Q: This site on a TraR/DksA family transcriptional regulator from Rubrobacteraceae is mostly helical, with greasy side chains lying among arginines and glutamates. How can a nanobody cover the former while accommodating those charges?

The target sequence: MSDGGIDRRFVERQRQRLLQLKEELERIQSGVEEDQRERREEGDFTQHDRGDQSQYLFSRSMDATLGEQVDRRLEEVNRALQKIEEGSYGVCDDTGERIPRGRLEAVPEAVRTLEAQQRYERERRPPA

The starting nanobody: QVQLVESGGGLVQPRGSLRLSCAASGFFIFLDAMSWYRQAPGKEREMVSTIAGISGTTNYSDSVKGRFTISRDNAKNTVYLHMNSLKPEDTAVYYCNALTPYDDPWGQGTQVTVSS

A: All structures and outcomes here are computed, and none is measured. Numbering runs sequentially along each chain, without an antibody scheme.

Initially, the binder's CDR1 loop lays Phe28 and Phe30 around target Leu66, while its Asp32 forms a salt bridge with target Arg73. In CDR2, Ile54 meets target Leu21, Glu24 and Leu25. In CDR3, residues 99 to 104 reach from target Arg72 to the region around Ala106 and Gln117. Every swap is in the binder.

Q: The first trial puts asparagine in place of Phe27, which grazes target Gln69, and methionine in place of Leu99, which rests on target Ala106. What happens?

A: It ranks far worse than the start, with no reliable pose to explain why.

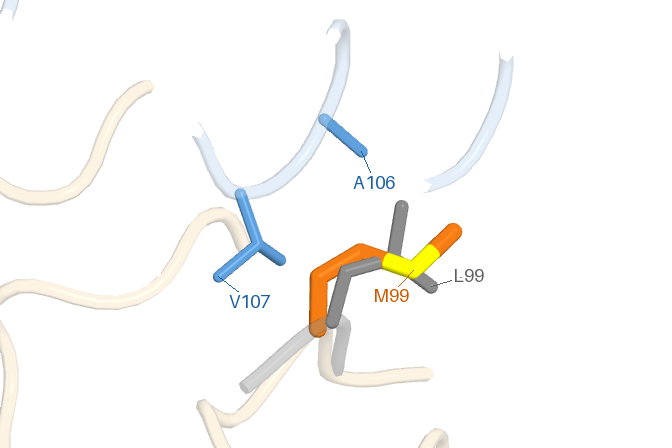
Methionine in place of Leu99, overlaid on the earlier pose near target Ala106 and Val107, with the old side chain gray, the new orange and target residues blue. These views use one predicted model apiece and draw its polar contacts as dashes; the description keeps to bonds found in a majority of the models.

Q: What about glutamate in place of that Leu99, with asparagine in place of Asp104, which lies against target Leu114?

A: Predicted affinity rises, making this the running best. Both new residues keep the old partners, so contacts do not explain the gain.

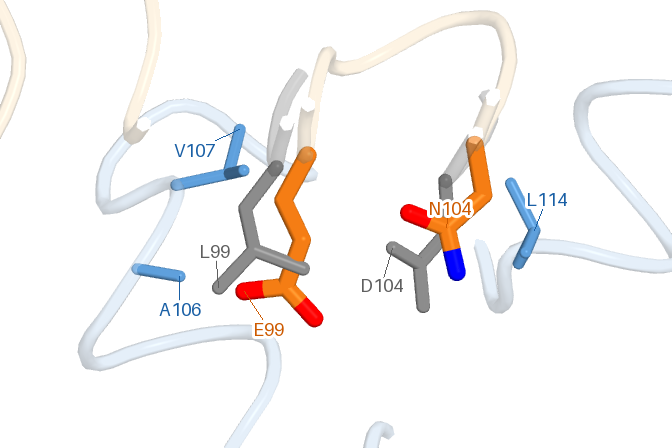
Glutamate in place of Leu99 and asparagine in place of Asp104, with target Ala106, Val107 and Leu114.

Q: And leucine in place of Ile29, which has no steady contact, with phenylalanine in place of Ala33, which just reaches target Ala106?

A: This ranks better, and both swaps carry forward. Leu29 stays off the target, while Phe33 settles against target Ala106. The ring may fill spare space, though neither swap is tested alone.

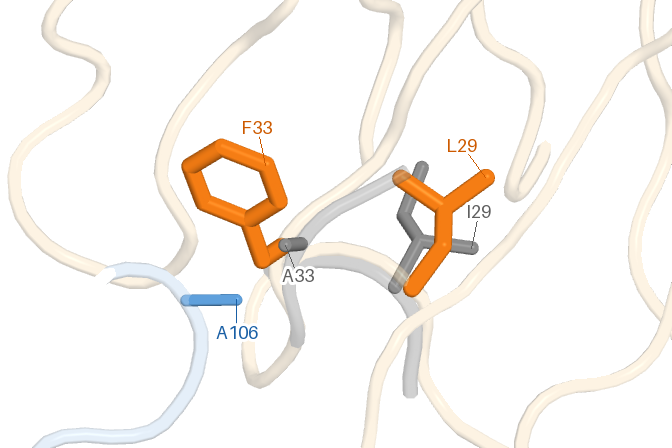
Phenylalanine in place of Ala33 and leucine in place of Ile29, with target Ala106.

Q: Binder Phe28 covers target Met62, Thr65, Leu66 and Gln69, and Asn104 meets target Leu114. What of leucine in place of Phe28 and glycine in place of Asn104?

A: A large predicted loss, without a dependable pose. Leucine may cover that helix poorly, or glycine may loosen CDR3.

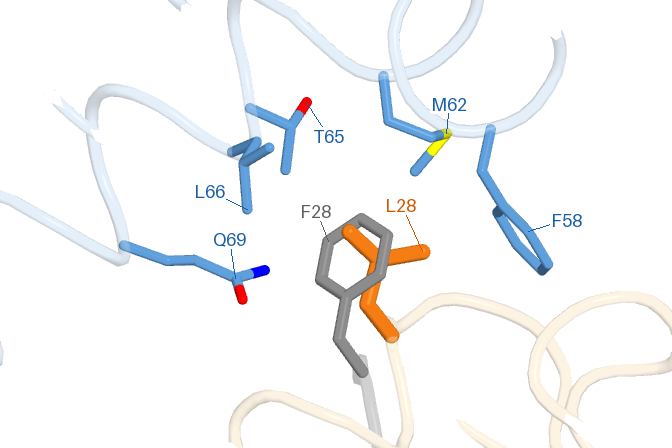
Leucine in place of Phe28, with target Met62, Thr65, Leu66 and Gln69.

Q: Next come alanine in place of Phe27, tryptophan in place of Phe28, glycine in place of Phe33 and phenylalanine in place of Tyr102, which leans on target Arg72 and Gln117.

A: The design ranks worse. Ala27 still grazes target Gln69, and Phe102 meets target Arg72, Arg73, Glu76 and Glu121. Trp28 and Gly33 make no steady contact, so lost packing is a plausible cause.

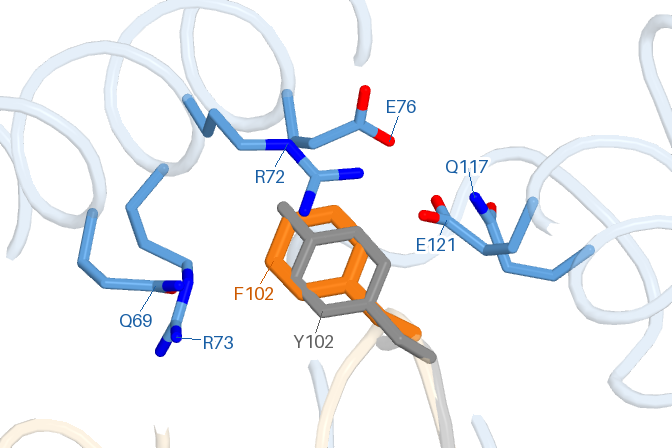
Phenylalanine in place of Tyr102, with target Arg72, Arg73, Glu76 and Glu121.

Q: Binder Pro101 sits against target Arg73, Val107 and Glu109. How does tyrosine in place of Pro101 fare, with tryptophan in place of Phe33?

A: Predicted affinity falls sharply. Yet Tyr101 adds hydrogen bonds to target Glu76 and Gln117, and Trp33 adds target Glu105. Binder Tyr102 does lose target Gln117, and proline's rigidity may matter more than extra contacts.

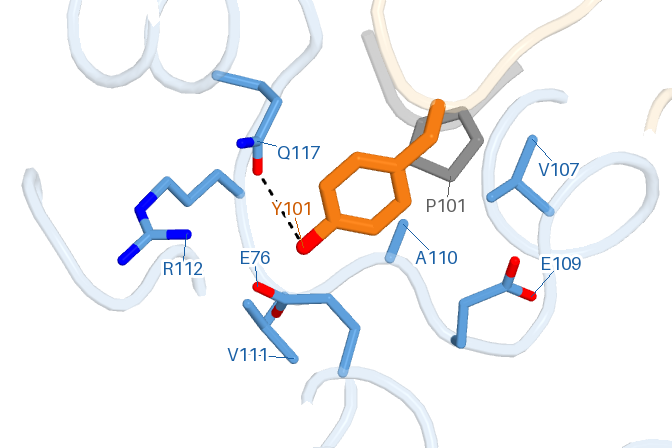
Tyrosine in place of Pro101, with target Glu76, Val107, Glu109 and Gln117.

Q: Consider histidine in place of both Phe28 and Tyr102, plus isoleucine in place of Phe33 and leucine in place of Glu99, the pair on target Ala106.

A: That is far inferior by the score. His102 hydrogen-bonds to target Glu76, but His28 covers less of its helix, and Ile33 and Leu99 only skim target Ala106. Thinner packing probably outweighs the polar gain.

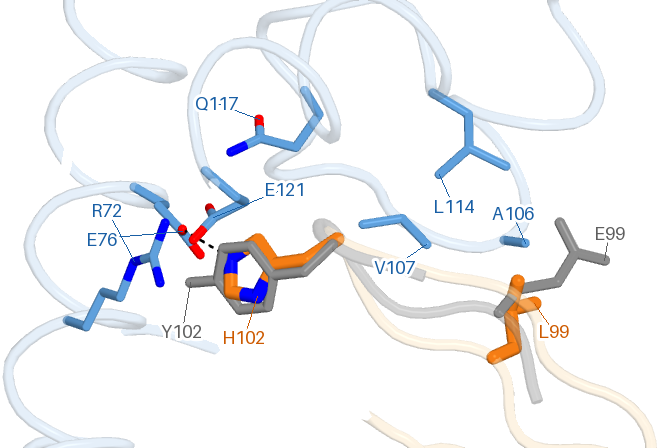
Histidine in place of Tyr102 and leucine in place of Glu99, with target Arg72, Glu76 and Ala106.

Q: The binder holds target Arg73 through Leu31's backbone and Asp32's charge. What about glutamate in place of both Phe28 and Leu31, tyrosine in place of Asp32 and lysine in place of Tyr102?

A: It ranks far worse and cannot be placed with confidence. Exchanging packing rings for charges while removing the salt bridge is likely costly.

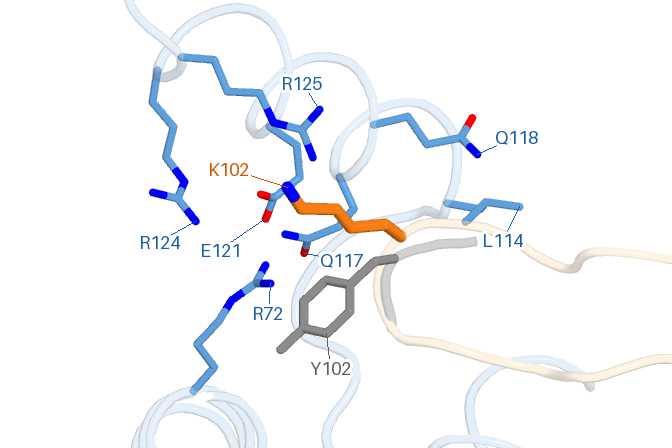
Lysine in place of Tyr102, overlaid on the earlier pose near target Arg72, Gln117 and Glu121.

Q: And tyrosine in place of Asp32 with glutamate in place of Pro101, both neighbors of target Arg73?

A: The predicted loss is large. Tyr32 lies against that arginine, and Glu101 takes over the salt bridge. However, it sits near target Glu76 and Glu109, which probably repel it.

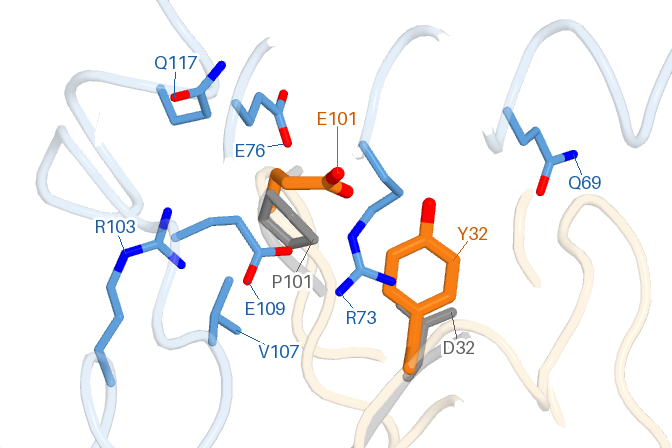
Glutamate in place of Pro101 and tyrosine in place of Asp32, with target Arg73, Glu76 and Glu109.

Q: Suppose glutamate in place of Pro101 comes with glycine in place of Leu31 and, beside target Ala106, tyrosine in place of Phe33 and valine in place of Glu99?

A: Predicted affinity falls steeply, and no trustworthy pose emerges. The same repulsion may contribute, but the swaps cannot be separated.

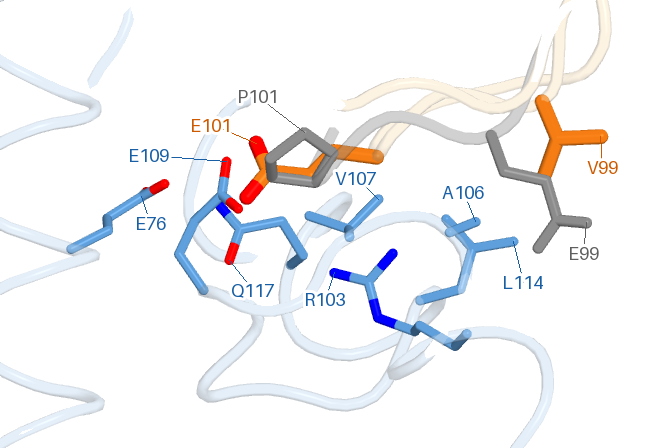
Glutamate in place of Pro101 and valine in place of Glu99, with target Glu76, Ala106 and Glu109.

Q: Now take proline in place of Gly53 and lysine in place of Ser55, where neither original has steady contacts. Add serine in place of both Thr100, whose backbone bonds to target Arg103, and Asp103, which brushes target Leu114 and Gln118.

A: This is superior by the score and becomes the running best. The serines keep those contacts, and Pro53 and Lys55 lightly touch target Glu24. Binder Ile54 trades target Leu21 for Ile28, and binder Tyr102 gains a hydrogen bond to target Arg72's backbone, though binder Asn104 loosens its contact. The loops may simply sit better.

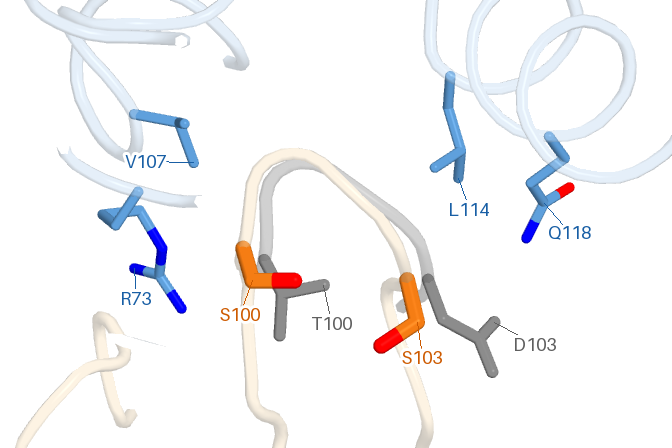
Serine in place of both Thr100 and Asp103, with target Arg73, Val107, Leu114 and Gln118.

Q: Binder Ile54 now covers target Glu24, Leu25 and Ile28. What follows from leucine in place of Ile54, tryptophan in place of Phe28, methionine in place of Leu31 and glutamine in place of Ser100?

A: It ranks far worse. Met31 adds packing and Leu54 stays on its helix, but Trp28 only grazes target Gln69, and Gln100 loses the bond to target Arg103. Tryptophan again seems a poor fit at 28.

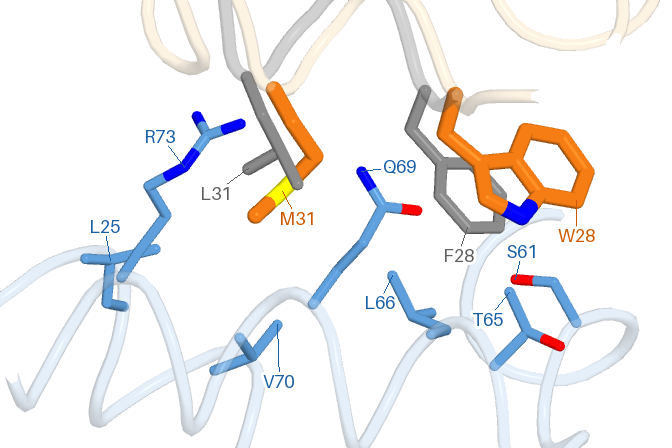
Tryptophan in place of Phe28 and methionine in place of Leu31, with target Leu25, Leu66, Gln69 and Arg73.

Q: Binder Phe30 spans target Ile28 and Leu66. How about tyrosine in place of Phe30, tryptophan in place of Phe33 and leucine in place of both Phe28 and Ser103?

A: A large predicted loss, with the pose uncertain. Disturbing both rings around target Leu66 could be responsible.

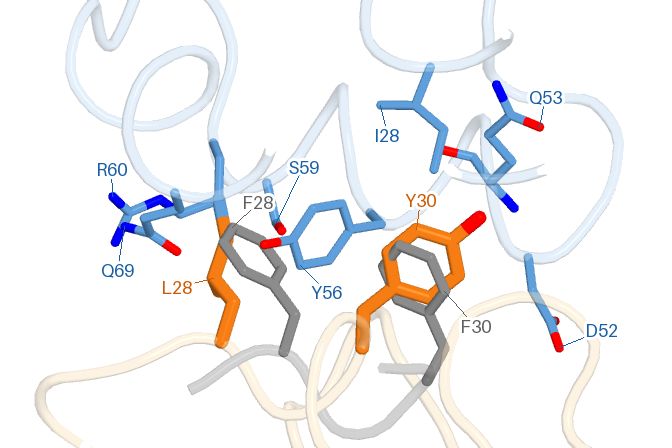
Leucine in place of Phe28 and tyrosine in place of Phe30, with target Ile28, Tyr56 and Gln69.

Q: And glutamine in place of that Phe30, with glutamate in place of Ser100, the backbone partner of target Arg103?

A: Predicted affinity falls a long way. Glu100 forms a salt bridge with target Arg73 but loses the backbone bond, and Gln30 scarcely reaches target Leu66. The new charge pair apparently cannot repay those losses.

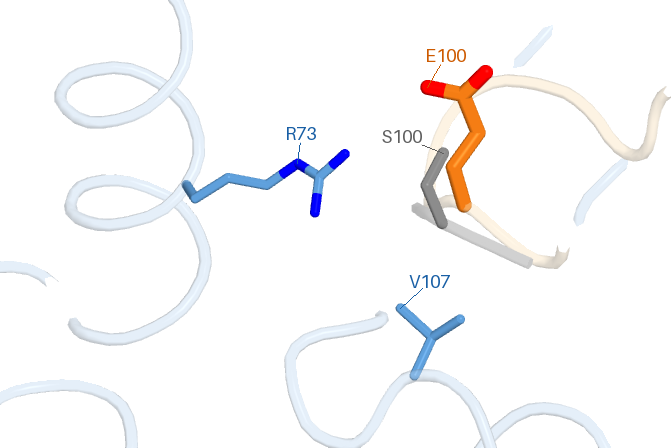
Glutamate in place of Ser100, with target Arg73 and Val107.

Q: What about arginine in place of Leu31 and asparagine in place of Ser100, both backbone partners of target arginines?

A: The result is far inferior by the score and lacks a credible pose. A positive charge near target Arg73 may be unwelcome.

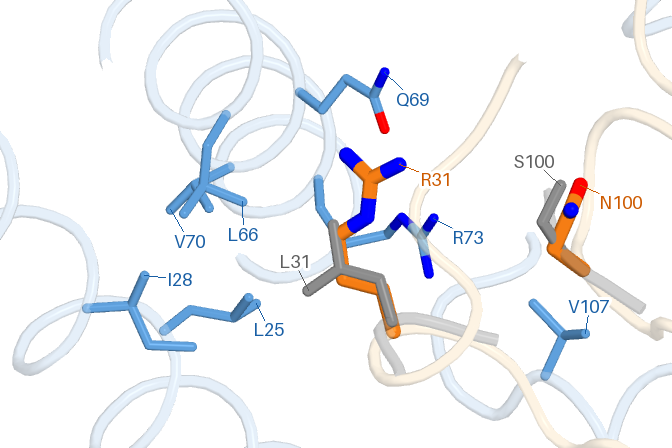
Arginine in place of Leu31 and asparagine in place of Ser100, overlaid on the earlier pose near target Val70, Arg73 and Val107.

Q: Another trial has asparagine in place of Phe27 and valine in place of Phe28, by target Gln69. It adds serine in place of Tyr102, on target Arg72, and methionine in place of Asn104, by target Leu114.

A: It ranks far worse, with no settled placement. Smaller side chains at 28 and 102 would plausibly strip packing from both loops.

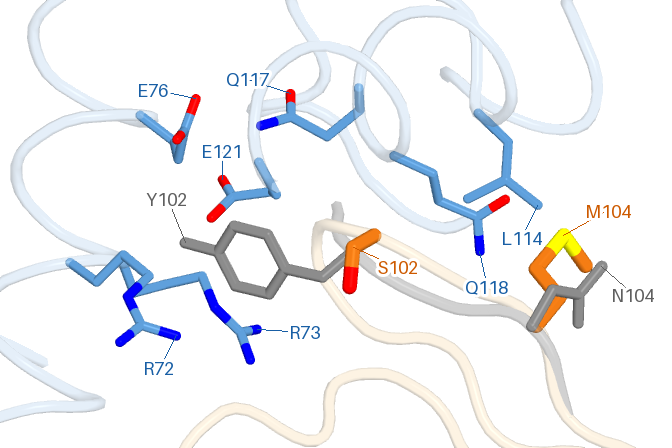
Serine in place of Tyr102 and methionine in place of Asn104, overlaid on the earlier pose near target Arg72, Glu76 and Leu114.

Q: Binder Pro101 and Tyr102 both touch target Glu76. What happens with isoleucine in place of Pro101 and aspartate in place of Tyr102?

A: A large predicted loss. The binder shifts, putting Ile101 on target Arg72 and Asp102 by target Glu121 and Arg125, while Ser100 loses its backbone bond. The original pair probably holds CDR3 in position.

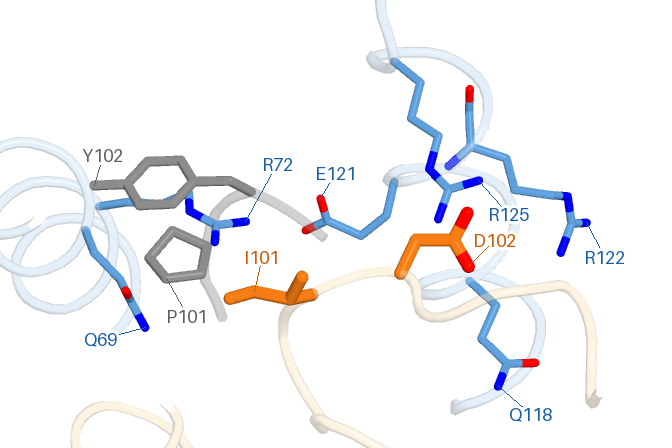
Aspartate in place of Tyr102 and isoleucine in place of Pro101, with the old binder overlaid on the new pose near target Arg72, Glu121 and Arg125.

Q: Beside target Ala106, take alanine in place of Phe33 and phenylalanine in place of Glu99. Add glycine in place of Ala52, which lacks steady contacts, and serine in place of Lys55, which brushes target Gln20 and Glu24.

A: Predicted affinity falls. Phe99 rests on target Ala106 and Ser55 hydrogen-bonds to target Glu24, while Gly52 has no steady partner and Ala33 only skims the surface. A ring at 99 may be no substitute for one at 33.

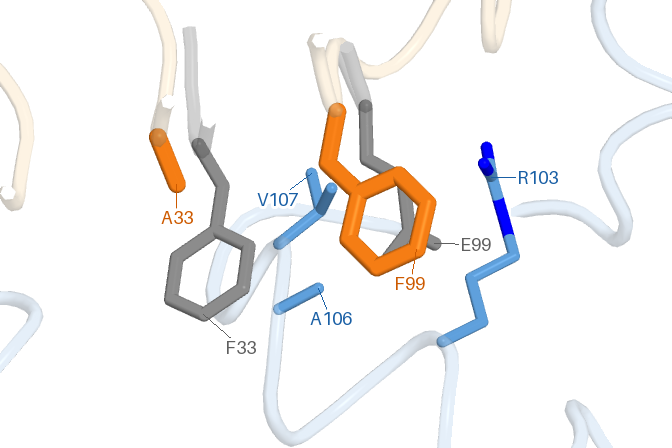
Phenylalanine in place of Glu99 and alanine in place of Phe33, with target Arg103, Ala106 and Val107.

Q: Which design is best overall?

A: The one carrying Leu29, Phe33, Pro53, Lys55, Glu99, Ser100, Ser103 and Asn104. It ranks far better than the start, and its interface is confidently predicted.

Its sequence: QVQLVESGGGLVQPRGSLRLSCAASGFFLFLDFMSWYRQAPGKEREMVSTIAPIKGTTNYSDSVKGRFTISRDNAKNTVYLHMNSLKPEDTAVYYCNAESPYSNPWGQGTQVTVSS

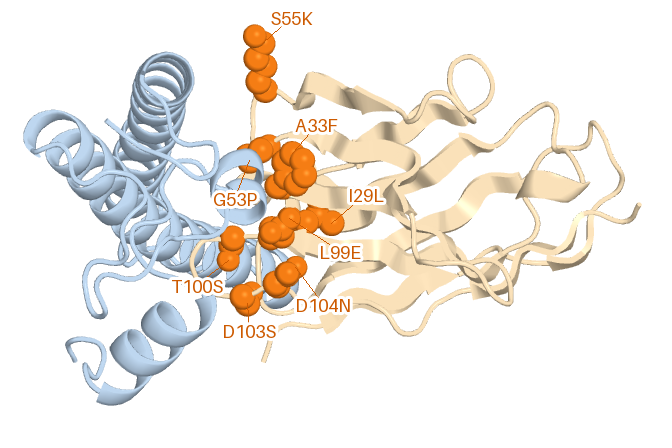
The whole final complex, with the target pale blue, the binder pale orange and side chains that differ from the start as orange spheres.

Q: So what does this target want from a binder?

A: The predictions favor phenylalanines at binder positions 28 and 30 over the greasy patch around target Leu66, Ile54 against the helix bearing target Leu25, and probably Phe33 on target Ala106. They favor holding target Arg73 with Asp32's charge and Leu31's backbone. In CDR3, they prefer a small hydroxyl side chain at 100 and proline at 101, both bonding through the backbone to target Arg103, followed by tyrosine against target Arg72.

Because swaps come in groups, each preference is an inference. Still, the predicted gains come from adjusting the surroundings of this core. The predictions disfavor resizing its rings or making them polar, placing an acid at 101 near the target's glutamates, and giving up established packing or backbone bonds for a new polar contact.